Engineer: The site on this Paracoccus HTH domain-containing protein mixes charged arginines with exposed leucine and isoleucine. How does a minibinder accommodate both?

Target: MPYEPNGPGWKRGATSADAAAKIAPRAETLRQMALDALRAAGEPMTADEIAARLRMDRLSIRPRISELKSAGRVVDSGQRGKTQAGKNAVRWRIAGAGGANHG

Starting binder, 87 residues: PSEKEILIEDLVAYLVHKLEELKEENPDLAEELEKLIEKLLKYYEEGDYEPLAEVVKDIIKVLAELVDDPDDFKETAKEIFDRIEEQ

Folding the sequences together gives this model.
């Protein structure tokens, strides 16, 4: 084995990593658009209402809202609305910036 | 990119996000999900949408074991699966 092949693409999961890198900027763009829509509306909205305001597919926006909730960027407003199918859904609001503790 | 391709990519972005959370909470389930994501991406890049749809079904089964899914993602994944099946 006197020569090693060049190629970082030999590692397991290279295809998954390439695909993830390709799609990460889109997901970030959609998250920012959803936040901007909430700011512009000035009121809580369901994920489907956000998608409608953005004129985008609700199936593209719903995962973005879940990601934003997990990151603490949006929170349950206490208000309820409906999904496109008529099911009850949380209306989300933008969380404030996290407070810094002095401790 | 077609509407189907966009939805699959958006689903993959979410699954990768969930995988990172799940690694801390349930490493065994995270390993299952990671293998399914790799299969999903393989079939997606090959354009093999029939086996891709079957992998999405398996992913839904794994996600059904999550106790806390407050955003109805399981339903969203099923709707994406249905749209993939429409061709």
């Amino acid at each position: 084995m006197p020569y090693e092949p060049n190629g970082p693409g030999w590692k397991r999961g290279a295809t998954s990593a390439d695909a993830a890198a390709k799609i990460a900027p889109r997901a970030e763009t959609l998250r920012q658009m959803a936040l901007d829509a909430l700011r512009a509306a000035g009121e809580p909205m369901t994920a489907d209402e956000i998608a409608a305001r953005l004129r985008m597919d609700r199936l593209s926006i719903r995962p973005r809202i879940s990601e934003l909730k997990s990151a603490g960027r949006v929170v349950d407003s206490g208000q309820r609305g409906k999904t496109q199918a008529g099911k009850n859904a949380v209306r989300w609001r933008i969380a404030g910036a996290g407070g810094a503790n002095h401790g | 990119p077609s509407e189907k391709e966009i939805l699959i990519e958006d689903l993959v972005a979410y699954l990768v996000h969930k995988l990172e959370e799940l690694k801390e909470e349930n490493p065994d389930l995270a390993e299952e999900l990671e293998k399914l994501i790799e299969k999903l991406l393989k079939y997606y890049e090959e354009g093999d949408y029939e086996p891709l749809a079957e992998v999405v079904k398996d992913i839904i089964k794994v996600l059904a074991e999550l106790v806390d899914d407050p955003d109805d993602f399981k339903e969203t994944a099923k709707e994406i699966f249905d749209r993939i099946e429409e061709q």

Analyst: Every structure and binding effect here is a prediction model's informed guess, not a measurement. The binder approaches with helices 1, 2 and 4. Each design is compared with its parent sequence, the best so far, and only improvements carry forward.

Engineer: Is the design with E to R at position 9 and E to Q at position 79 a poorer binder?

Analyst: No, it is predicted to be equivalent. Binder R9 still touches target I23. Binder Q79 trades salt bridges with target R58 and R62 for a hydrogen bond to R58. New contacts in a shifted pose may compensate.

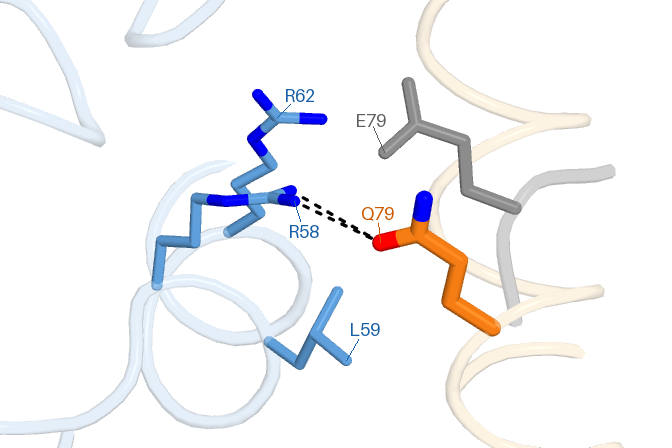
E to Q at position 79, old side chain gray and new orange, with target R58, L59 and R62 blue. Throughout, dashed lines are the polar contacts of just the one model drawn; the discussion ignores those that don't recur across predictions.

Engineer: Do E to D at position 9, E to F at position 45 and E to K at position 79 disrupt association?

Analyst: Yes, predicted association suffers, and no reliable pose emerges. Binder K79 may repel target R58 and R62, though that mutation is not isolated.

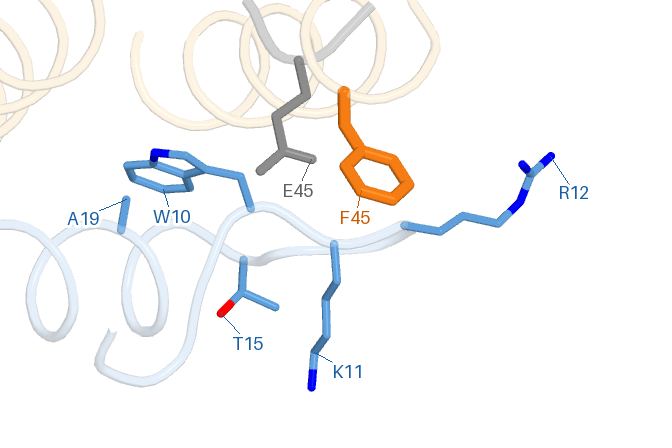
E to F at position 45, with target R12, T15 and A19.

Engineer: With L to R at position 7 and T to V at position 76, how would the binder fare?

Analyst: Likely far worse, with its placement uncertain. Arginine puts charge where binder L7 meets hydrophobic target L59, and valine cannot make threonine's hydrogen bond to target R62. Either could contribute.

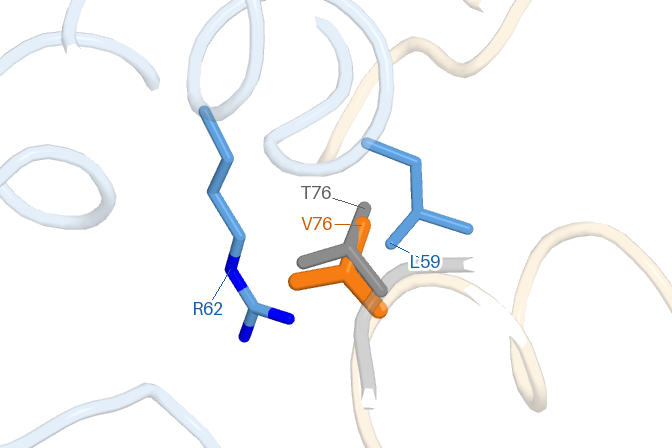
T to V at position 76, overlaid on the parent pose, with target L59 and R62.

Engineer: Good or bad for binding: E to P at position 9, D to Y at position 10, L to V at position 41 and F to Y at position 73?

Analyst: Very bad, by prediction, with no dependable pose. Proline may distort helix 1, and tyrosine cannot replace binder D10's salt bridges to target R26 and R64.

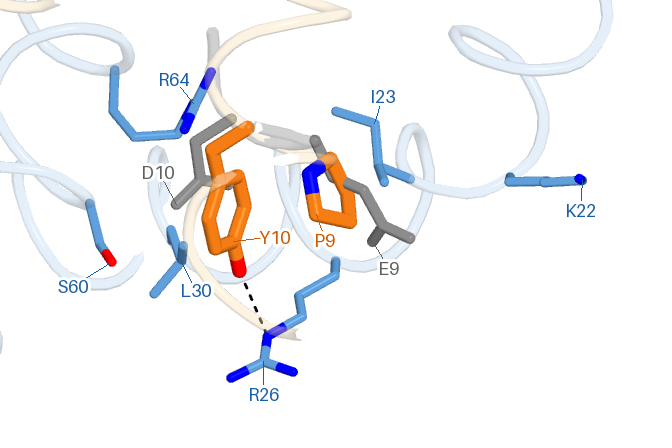
D to Y at position 10 and E to P at position 9, with target I23, R26 and R64.

Engineer: Do E to M at position 9, H to F at position 17 and T to I at position 76 make a poorer binder?

Analyst: No, a better one in the prediction, and it becomes the parent sequence. Binder M9 adds target R26 to its I23 contact, and binder F17 adds target S70 to E67. Binder I76 gives up a hydrogen bond but rests against target L59 and R62. Broader nonpolar packing plausibly explains the joint gain.

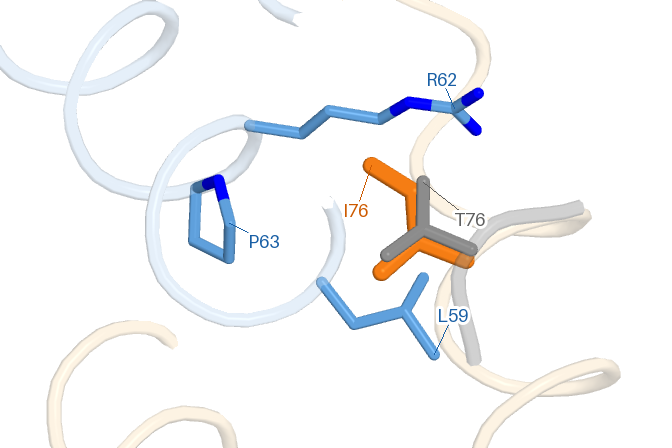
T to I at position 76, with target L59, R62 and P63.

Engineer: Do Y to T at position 49 and I to V at position 76 disrupt association?

Analyst: Yes, modelled association weakens. Binder V76 keeps isoleucine's partners, and position 49, in helix 3, has no stable target contact either way, so the contacts leave this unexplained.

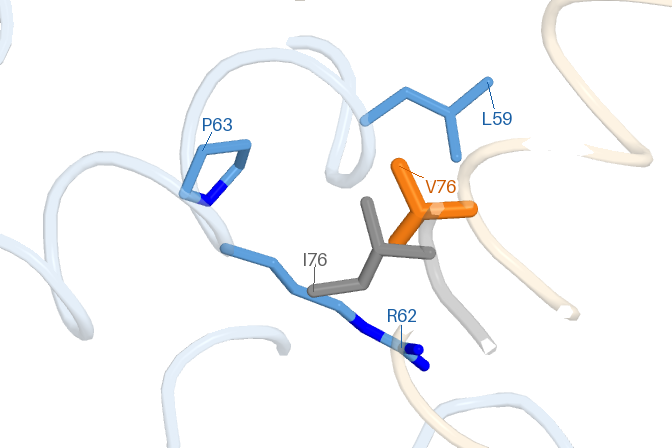
I to V at position 76, with target L59, R62 and P63.

Engineer: How would the binder fare with E to R at position 3, K to F at position 18, E to A at position 45 and I to V at position 80?

Analyst: Likely better, so all four carry forward. Replacing binder E3 removes a like charge near target D57, and binder F18 gains contact with target S70. Both may help. Binder A45 has no lasting partner, while V80 stays against target L59.

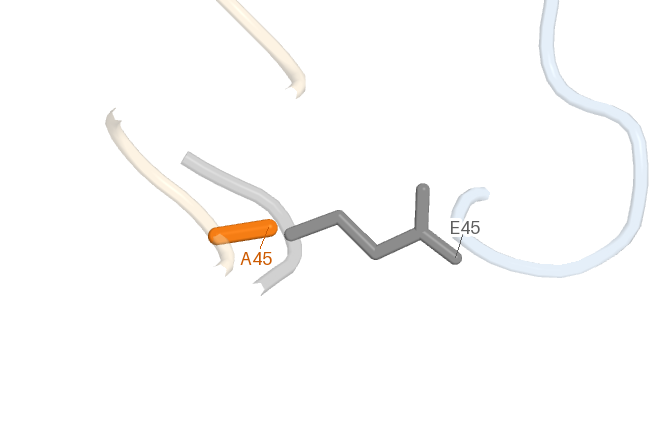
E to A at position 45, with the old binder overlaid on the new pose.

Engineer: Good or bad: D to N at position 10, V to L at position 12, E to L at position 34 and L to N at position 41?

Analyst: Very bad for predicted binding, and the pose is unresolved. One suspect is neutralizing binder D10, which pairs with target R26.

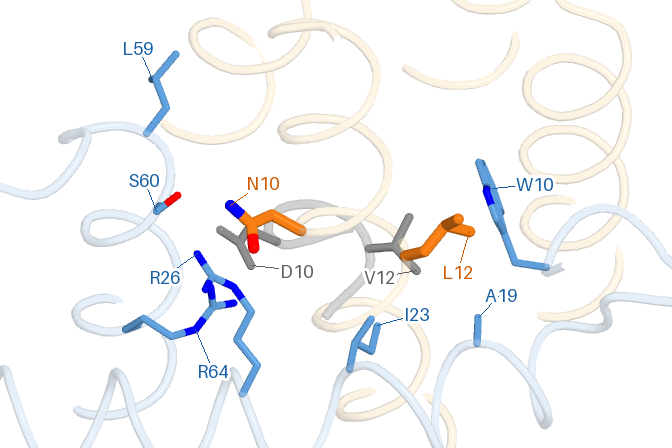
D to N at position 10 and V to L at position 12, overlaid on the parent pose, with target I23, R26 and S60.

Engineer: Is the binder poorer with V to E at position 16, E to H at position 20 and E to L at position 34?

Analyst: Yes, it is predicted to be poorer. Binder V16's packing against target A20 and I23 disappears, as does binder E34's hydrogen bond to target S16. Glutamate probably suits that nonpolar patch poorly.

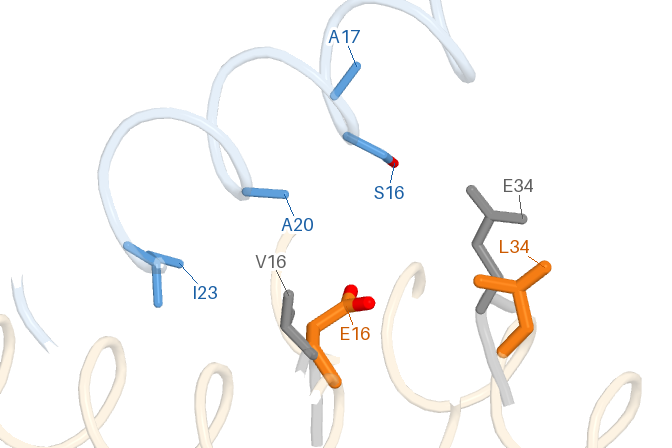
V to E at position 16 and E to L at position 34, with target S16, A20 and I23.

Engineer: Do I to L at position 6 and E to N at position 34 disrupt association?

Analyst: No, computed association improves, and both join the parent sequence. Binder L6 settles against target R26, which isoleucine only grazes. That may outweigh binder position 34 losing its hydrogen bond to target S16.

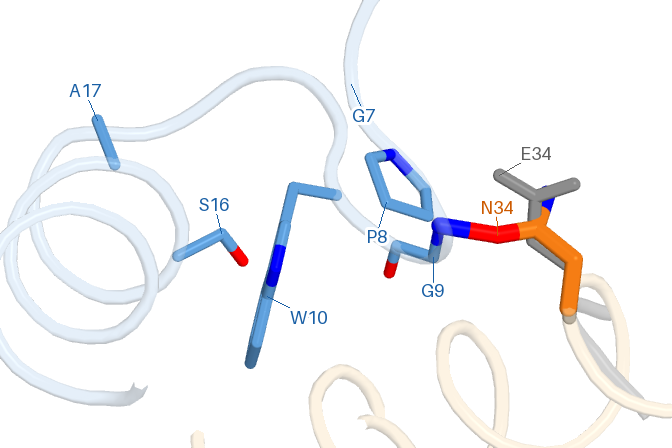
E to N at position 34, with target W10 and S16.

Engineer: Were the binder to carry N to M at position 34 and E to W at position 38, how would it fare?

Analyst: Likely on par, so the parent sequence stays. Binder M34 gains a backbone hydrogen bond with target S16, but the tryptophan only skims target A14 and S16, apparently adding little.

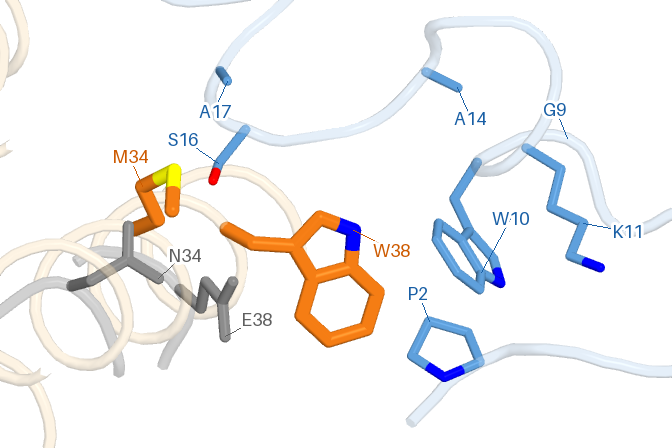
E to W at position 38 and N to M at position 34, with target W10, A14 and S16.

Engineer: Good or bad: D to S at position 10 and L to Q at position 41?

Analyst: Very bad, in the model, and the pose changes. Binder position 10 loses target R26, S60 and R64, while binder position 41 loses target W10. Short, neutral serine seems unable to sustain aspartate's network.

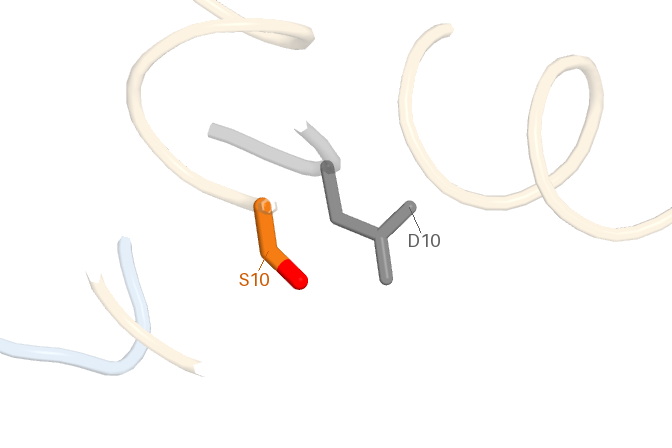
D to S at position 10, with the old binder overlaid on the new pose.

Engineer: Do M to N at position 9 and V to Y at position 67 give a poorer binder?

Analyst: Yes, far poorer by prediction. Binder N9 keeps target I23 and hydrogen-bonds to target W10, while binder loop residue Y67 finds no partner. The pose shifts, parting binder F17 from target R31 and binder F18 from target S70, which may be the cost.

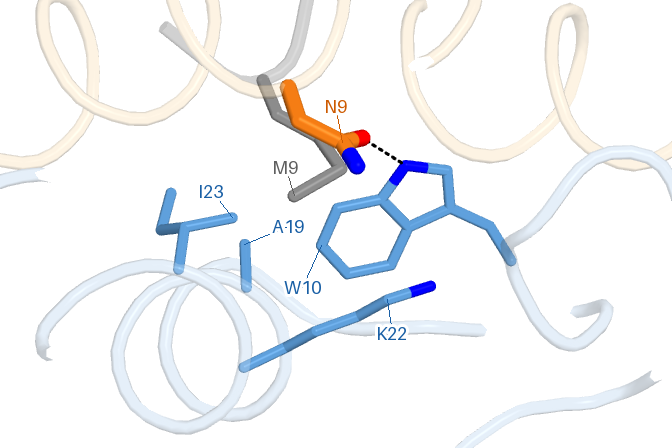
M to N at position 9, with target W10 and I23.

Engineer: Do L to E at position 7 and E to K at position 79 disrupt association?

Analyst: Yes, severely in the prediction, leaving no trustworthy pose. Repulsion is plausible at both: binder E7 would lie near target D57, and binder K79 near target R58 and R62.

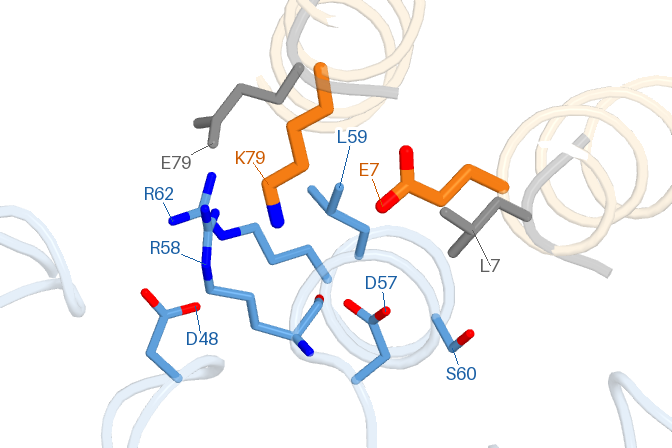
E to K at position 79 and L to E at position 7, overlaid on the parent pose, with target D57, R58, L59 and R62.

Engineer: How would K to M at position 23 and K to Q at position 42 fare?

Analyst: Likely better, and both are kept. Neither lysine has a stable target contact, nor does binder M23, and binder Q42 only brushes target T15 and S16. The benefit may be indirect: in a shifted pose, binder F18 gains target S66 and E67 as binder Y14 loses them, and binder E21 hydrogen-bonds to target S70.

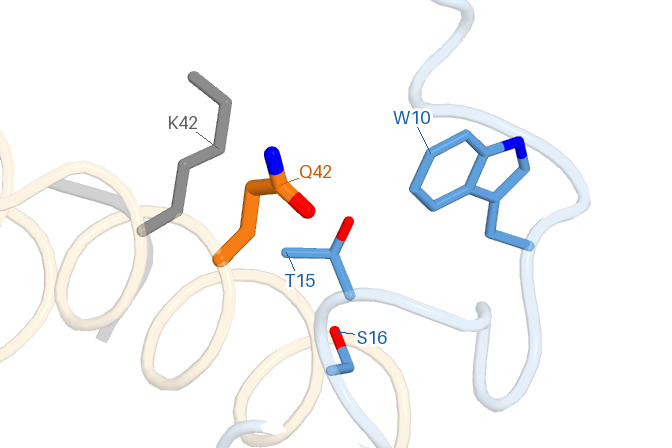
K to Q at position 42, with the old binder overlaid on the new pose, and target W10, T15 and S16.

Engineer: Good or bad: Q to K at position 42, R to E at position 83 and E to L at position 85?

Analyst: Very bad for expected binding. Binder R83's salt bridge to target D57 vanishes, and a pose shift pulls binder F18 off target S66, E67 and S70. Charge reversal is a plausible cause, though restoring binder K42 may also matter.

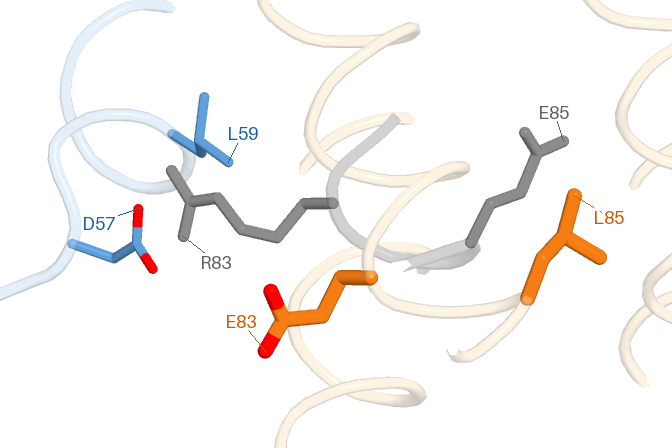
R to E at position 83 and E to L at position 85, with target D57 and L59.

Engineer: Is the binder poorer with F to K at position 17 and E to A at position 79?

Analyst: Yes, predicted to be far poorer, with no settled pose. It gives up the ring lying against target E67 and the carboxylate paired with target R58. Their separate costs are unknown.

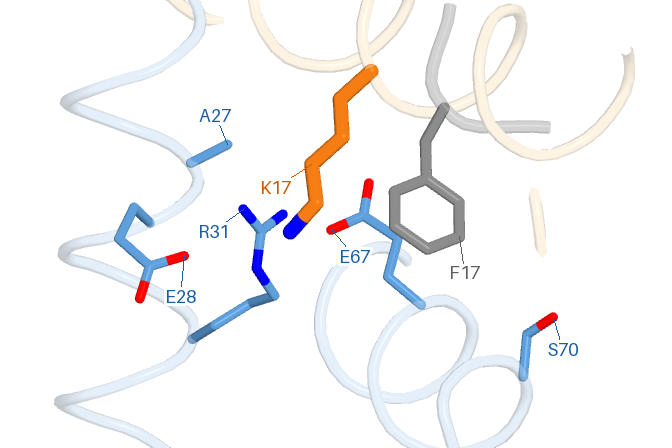
F to K at position 17, overlaid on the parent pose, with target R31, E67 and S70.

Engineer: Which design is best overall?

Analyst: The one that adds binder M23 and Q42, predicted to bind far better than the start: PSRKELLIMDLVAYLVFFLEELMEENPDLAEELNKLIEKLLQYYAEGDYEPLAEVVKDIIKVLAELVDDPDDFKEIAKEVFDRIEEQ

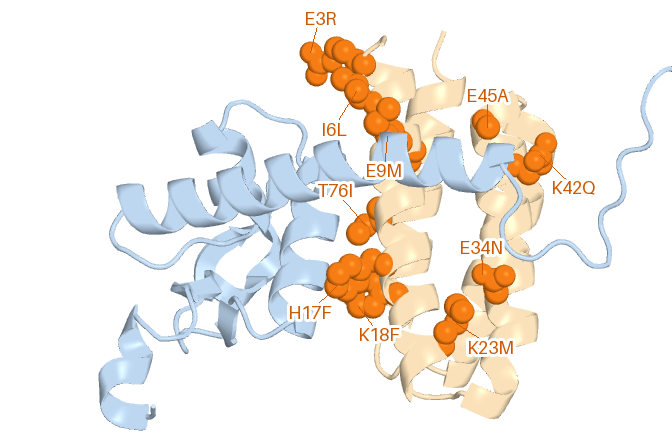
The final complex, target pale blue and binder pale orange, with side chains that differ from the start as orange spheres.

Engineer: What does this target want from a binder?

Analyst: The predictions favor nonpolar packing around a few matched charges. Binder D10 engages target R26, S60 and R64, binder E79 pairs with target R58, and binder R83 with target D57. Binder L7 and V80 cover target L59, with binder I76 on target P63. Binder L6, M9 and A13 line the target's I23 and R26 patch, while aromatic binder F17 and F18 lie around target E67. From helix 2, binder E38 pairs with target R12, and binder L41 and Y44 meet target A19.

Because the mutations come in groups, individual blame remains an inference. Still, the predictions disfavor replacing binder D10, reversing the charge at binder position 79 or 83, and putting charge at binder position 7, 16 or 17.